Student: A serine stands at the start of a helix in this site, next to an aspartate and ahead of a hydrophobic patch. The target is an anti-sigma factor antagonist from Actinomycetota.

Target: MNSSRYVNAEIDIPPHDPPSGAIVCRLEGELVAASAAQTREAMTSLLSEDQVVLDLSGTWFIDSAGLGALIGGVRRIREHGGRVVVSSCRPGVERLLRMVGFDRVVPVVHNLDQARAVLDATPLRSIRIDAGGGSATPRGR

Starting binder: MSIAELKEALKLAALRILIDDLAPELDSESLDFFEELHEVFEETDDKEEIIEAAKEFAEKMEKKKEEKKQ

In silico complex, binder last:
């Protein structure tokens, strides 16, 4: 079994009450061809989630292959009804994402507070968790 | 520009085409075309073959764009 030296994914509960069940997935390392399988696997674990924050604060490098894996994962999450926001990019990573137009696919924001605000649509929306999740169709939309 | 730099530039351009023309409808077939491009780039450093593969990718994406028109 190969070492996972390029990307580690951590899924965290937000430090405050979750905005409608959002999950934070932090991708650490380099997003490149060698780590694409780990990136894809981490994002596959999020397919049942209504709201996903991809925290790239630990991503110090990304190339075209890593970006392709990221796009593919975003597509699959959205196909299952989820929303994705990218958060906390380092300047070089953010520049690449914007250069290819990735910010037209998903919001790219500066920190987790902004990600929470974007996902809530209204900052004071209900804190009730959508307990109907887990179906094969998008949640109660 | 080195061959490696050319490959990266063409793959980034391919991703821009994919995003600009088909977002949010990034279906698995479009990503398969991108993976095919990547595989060709891994098998050759011949500039003419690299450019031809990039042209084939662009043609496939143009065909998909025409299919999406109504």
């Amino acid at each position: 079994m190969n070492s996972s030296r390029y990307v580690n994914a951590e899924i965290d509960i937000p430090p405050h009450d979750p905005p409608s069940g959002a999950i934070v997935c932090r991708l650490e390392g380099e997003l490149v061809a060698a780590s694409a399988a780990q990136t894809r696997e981490a994002m596959t674990s999020l397919l049942s989630e209504d709201q996903v924050v991809l925290d790239l604060s630990g991503t110090w490098f990304i190339d075209s292959a890593g970006l392709g894996a990221l796009i593919g994962g975003v597509r699959r999450i959205r196909e299952h009804g989820g929303r994705v926001v990218v958060s906390s990019c380092r300047p070089g990573v953010e520049r690449l994402l914007r250069m290819v137009g990735f910010d037209r696919v998903v919001p790219v924001v500066h920190n987790l507070d902004q990600a929470r605000a974007v996902l809530d649509a209204t900052p004071l929306r209900s804190i009730r968790i959508d307990a109907g999740g887990g179906s094969a169709t998008p949640r109660g939309r | 520009m080195s061959i490696a730099e050319l490959k990266e530039a063409l793959k980034l351009a391919a991703l821009r085409i994919l995003i600009d023309d088909l977002a949010p409808e990034l279906d698995s077939e479009s990503l398969d075309f991108f993976e095919e491009l990547h595989e060709v780039f891994e098998e050759t450093d011949d500039k003419e073959e690299i450019i031809e593969a990039a042209k084939e990718f662009a043609e496939k994406m143009e065909k998909k764009k025409e299919e999406k028109k109504q």

How does the binder sit?

Tutor: Its first helix runs from target S64 across L67, L96, V100 and I71, while a loop and the second helix cover I71 and R75. All structures and outcomes here are computed, and no experiment has confirmed them.

Student: Mutations are in the binder, then, and the residues they touch are the target's. The first trial pairs E8L with L26D. E8 hydrogen-bonds to S64, near the like-charged D63, and loop residue L26 rests on I71, R75 and V105. What happens?

Tutor: The variant is far less likely to bind, by the model, and has no reliable pose. Leucine cannot make those side-chain hydrogen bonds, and aspartate brings charge to a greasy patch; either could be responsible.

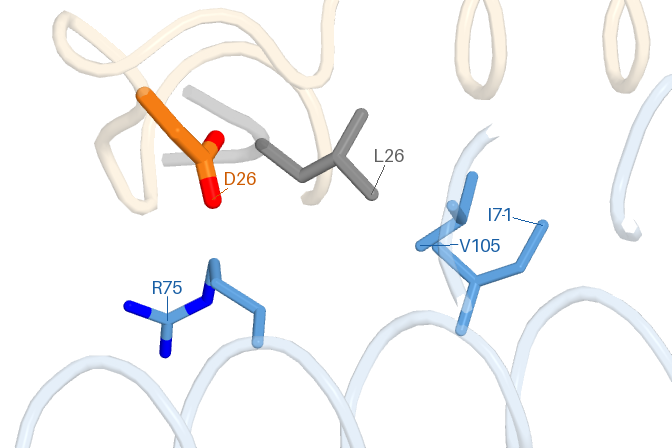
Binder mutation L26D overlaid on the earlier pose near I71, R75 and V105, with the old side chain gray, the new one orange and target residues blue. The close-ups each come from a single predicted structure, whose polar contacts are dashed; the description keeps to bonds found in a majority of the models.

Student: What about L26W with S28T? L26 has those same partners, and S28, in the second helix, grazes R75.

Tutor: Binding becomes less likely, and the model cannot place the binder with confidence. Tryptophan may be too bulky, or branched threonine may suit the helix poorly.

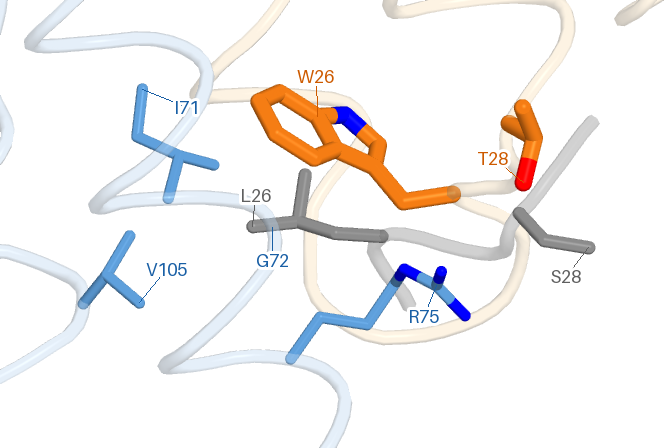
L26W and S28T with target I71, G72, R75 and V105.

Student: Next come E8L, L18R and L31F. E8 holds S64, L18 in the first helix brushes I71, and L31 in the second lies against I71 and R75.

Tutor: Predicted chances of binding fall steeply, with no trustworthy pose. Losing E8's hydrogen bonds is again a suspect, as is putting arginine beside hydrophobic I71. The starting binder remains the working design.

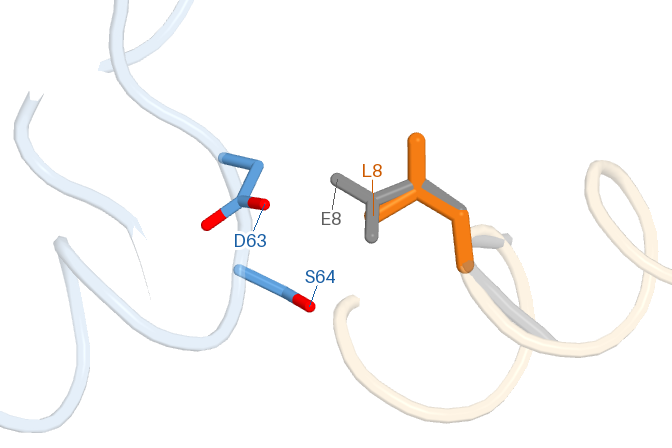
E8L overlaid on the earlier pose beside target D63 and S64.

Student: And S28A alone, at that light contact with R75?

Tutor: This one is far more likely to bind, by the model, and becomes the working design. A28 packs against R75, and binder A23 now meets R104. Alanine probably steadies the helix and suits the nonpolar stretch of arginine's side chain.

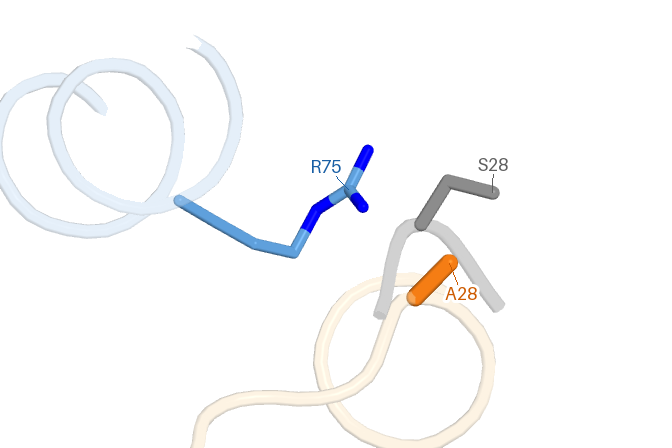
S28A beside target R75.

Student: Now D20S, H38E and K64R. D20, in the first helix, forms a salt bridge with R104. Binder H38 and K64, in the second and third helices, have no lasting target contact.

Tutor: The model rates the trio more likely to bind, so all three carry forward. S20 only skims R104, E38 skims S64 and A65, and binder R64 stays clear. The salt bridge seems dispensable, but these contacts don't explain the gain.

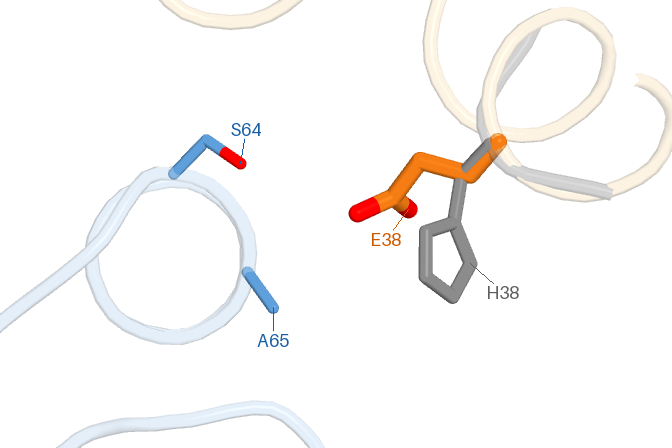
H38E near target S64 and A65.

Student: F34, in the second helix, lightly touches S64 and G68. How does F34Y fare?

Tutor: It is less likely to bind, by the model. Y34 keeps only the faint S64 contact; perhaps the added hydroxyl fits poorly near G68.

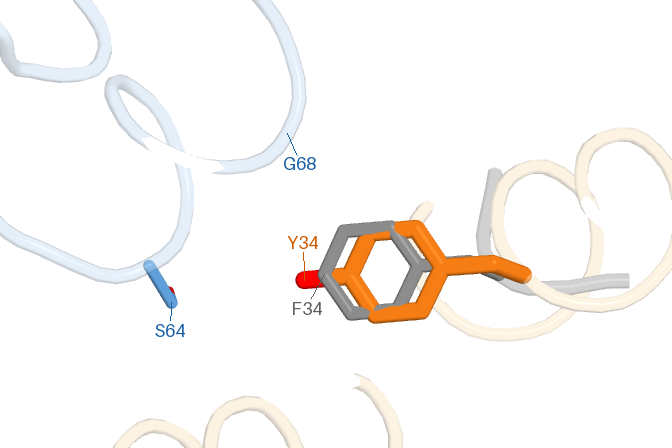
F34Y with target S64 and G68.

Student: What of L31Y with K68L? L31 sits on I71 and R75, while binder K68, in the third helix, has no steady partner.

Tutor: The predicted likelihood hardly moves, and the working design stands. Y31 hydrogen-bonds to the G68 backbone and covers G68, I71, G72 and R75; binder L68 stays away. Binder L26 loses a contact with V74, which may offset the additions.

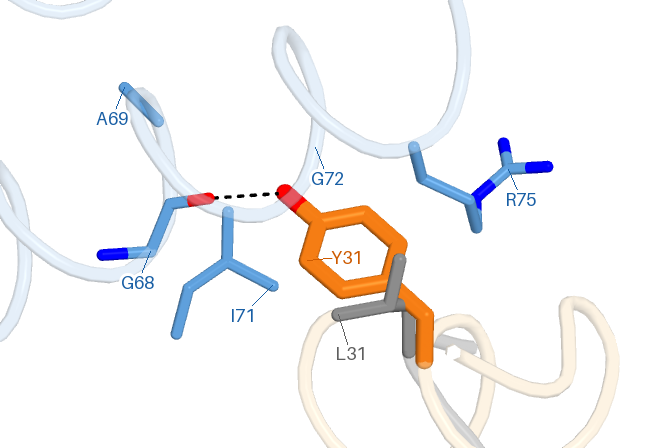
L31Y among target G68, A69, I71, G72 and R75.

Student: Then E8P, A23L and E38D. E8 bonds to S64 and lies against D63, loop residue A23 rests on R104, and E38 grazes S64 and A65.

Tutor: By the model, binding is much less likely, and no dependable pose emerges. Proline would remove the hydrogen bonds and could distort the first helix, though the other mutations may contribute.

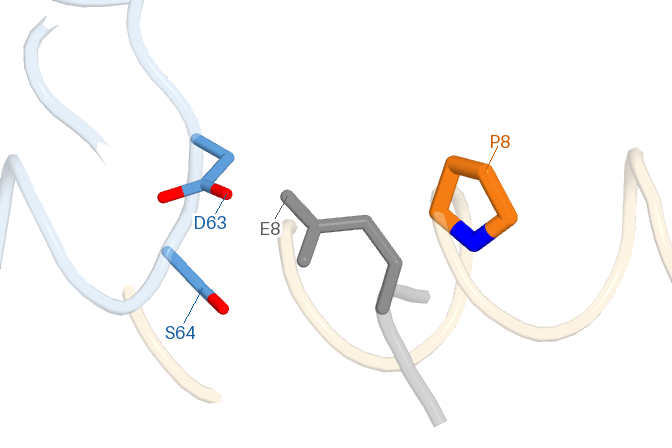
E8P beside target D63 and S64.

Student: How about L18M with L26I? L18 currently has no steady contact, and L26 lies on I71, V74, R75 and V105.

Tutor: Together they are more likely to bind, by the model, and both join the working design. M18 brushes I71, I26 keeps only I71 and V105, and binder K11 eases off S64. Isoleucine may fit that hydrophobic pair more neatly, but the credit cannot be divided.

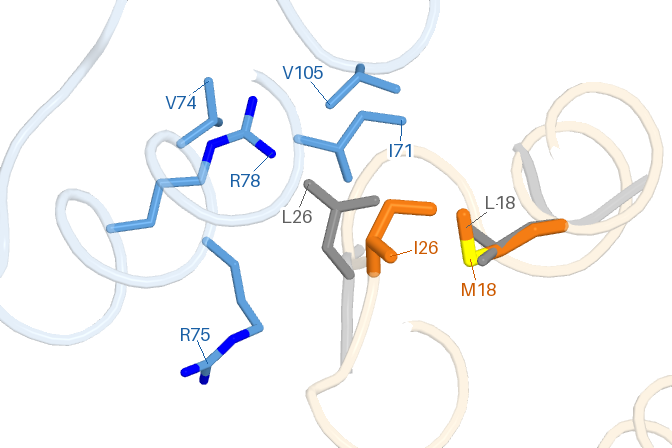
L26I and L18M with target I71, V74, R75, R78 and V105.

Student: K11Y, L12M and I19Q all alter the first helix. K11 grazes S64, L12 packs against S64, L96 and M99, and I19 against I71, V100, G101 and V105.

Tutor: The model finds this far less likely to bind and settles on no convincing pose. A polar glutamine in I19's hydrophobic seat is a plausible cause, though not an isolated one.

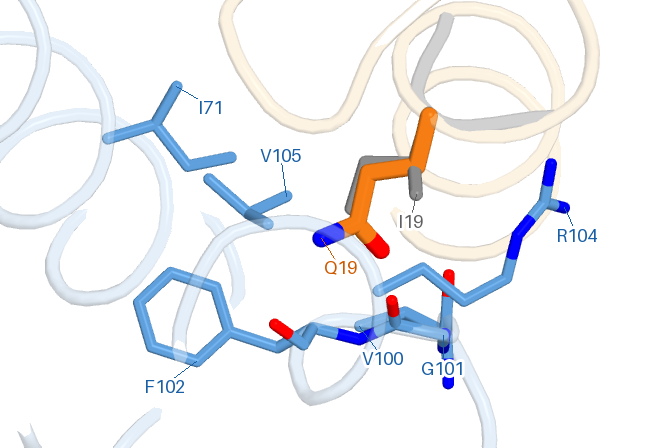
I19Q overlaid on the earlier pose among target I71, V100, G101, F102, R104 and V105.

Student: What does L31V do to the contact with I71 and R75?

Tutor: Binding is about as likely as before in the prediction, so leucine stays. V31 touches G72 instead, while binder K11 settles on S64 and F34 on G68, possibly compensating for the shorter side chain.

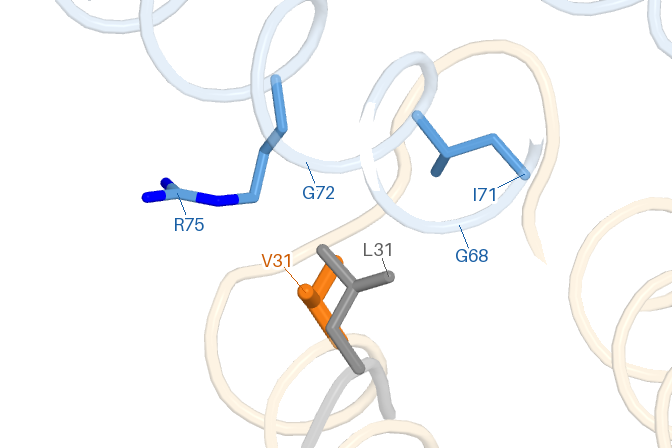
L31V with target G68, I71, G72 and R75.

Student: And L31F by itself, replacing the same leucine?

Tutor: The model sees essentially no difference, and it isn't kept. F31 spans G68, I71, G72 and R75. In the binder, K11 gains S64, M18 gains I71 and I26 makes a backbone hydrogen bond to R75, but I26 leaves I71 and V105, and A28 leaves R75. The exchanges seem to cancel.

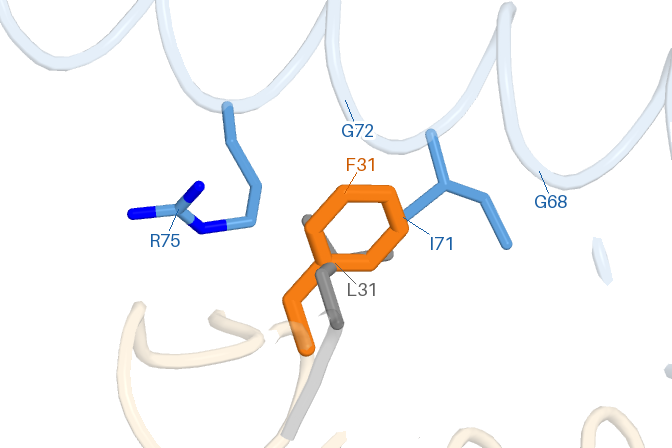
L31F with target G68, I71, G72 and R75.

Student: Next is I19Q with P24Q. I19 sits among I71, V100, G101 and V105, and loop residue P24 makes a backbone hydrogen bond to R78.

Tutor: The pair is much less likely to bind, by the model. Q19 hydrogen-bonds with V100 and R104 and still touches V105, but loses I71, as does binder L31. Q24 gives up R78 and merely skims R104 and V105. The new polar bonds apparently cannot repay the lost packing, or the loop may need its rigid proline.

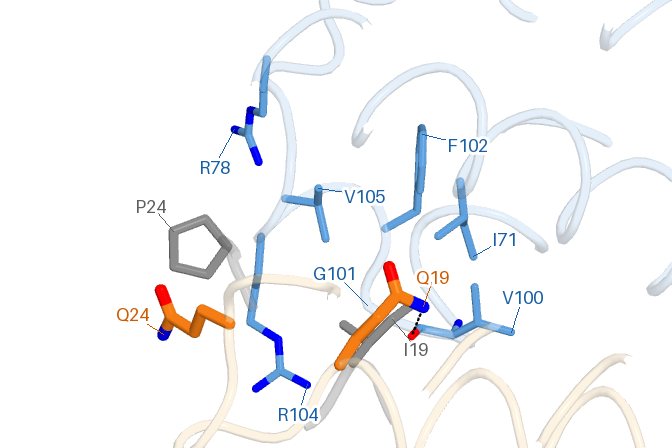
I19Q and P24Q with target I71, R78, V100, G101, F102, R104 and V105.

Student: K11 only grazes S64. What about K11T?

Tutor: That leaves the design less likely to bind, the model says. T11 packs against S64, but binder I26 loses V105. Threonine's weaker preference for helices might matter; the contacts give no clear answer.

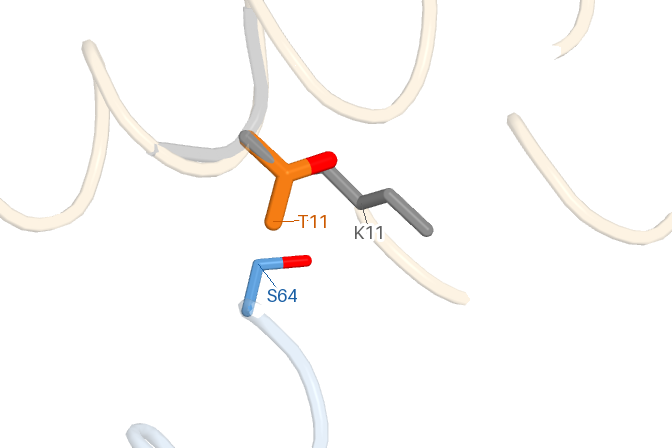
K11T beside target S64.

Student: And L31W, where leucine meets I71 and R75?

Tutor: Here the modelled chance of binding drops sharply. W31 covers the same residues as phenylalanine did, with the same losses at binder I26 and A28, so those don't explain the gap. Tryptophan may simply exceed the room available, and M18 and I26 lack their compensating gains.

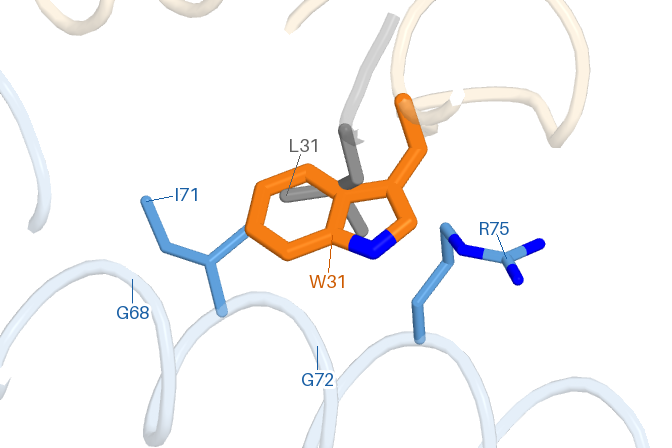
L31W with target G68, I71, G72 and R75.

Student: What about K11H, P24D and F34S? K11 brushes S64, P24 bonds to R78, and F34 now rests on S64.

Tutor: This variant is far less likely to bind, by the model. H11 hydrogen-bonds to S64, but D24 barely reaches R78 and S34 has no steady partner. Binder A23, I26 and A28 lose R104, V105 and R75 respectively, suggesting that the loop loosens.

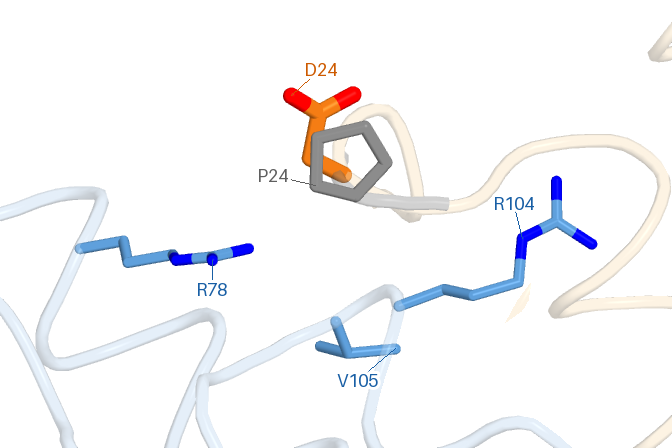
P24D with target R78, R104 and V105.

Student: Which design comes out best?

Tutor: The working design carrying L18M, D20S, L26I, S28A, H38E and K64R. It has a confidently predicted interface and is far more likely to bind than the start, by the model.

Final binder: MSIAELKEALKLAALRIMISDLAPEIDAESLDFFEELEEVFEETDDKEEIIEAAKEFAEKMEKRKEEKKQ

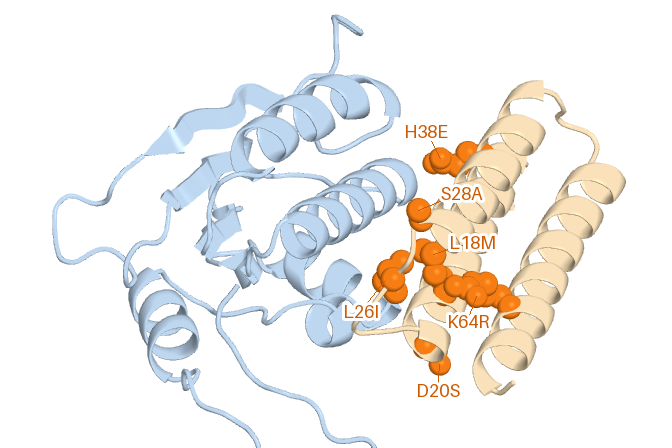
The final complex, with the target pale blue, the binder pale orange and side chains that differ from the start as orange spheres.

Student: So what does this target want?

Tutor: The predictions favor hydrophobic cover from binder L12, L15, I19 and I26 over target L67, I71, L96, M99, V100 and V105. They favor keeping binder E8 hydrogen-bonded to target S64, with F34 nearby, and P24 by target R78, although E8, I19 and P24 were only changed alongside other residues. The clearest single gain is a small alanine at binder 28, against target R75.

Binder position 31 accepts leucine, valine, phenylalanine or tyrosine, but not tryptophan. The predictions also discourage threonine at binder 11, tyrosine at 34 and, more tentatively, polar residues at 19 or 26 and a bulky ring at 26. Above all, they argue against trading hydrophobic packing for extra hydrogen bonds.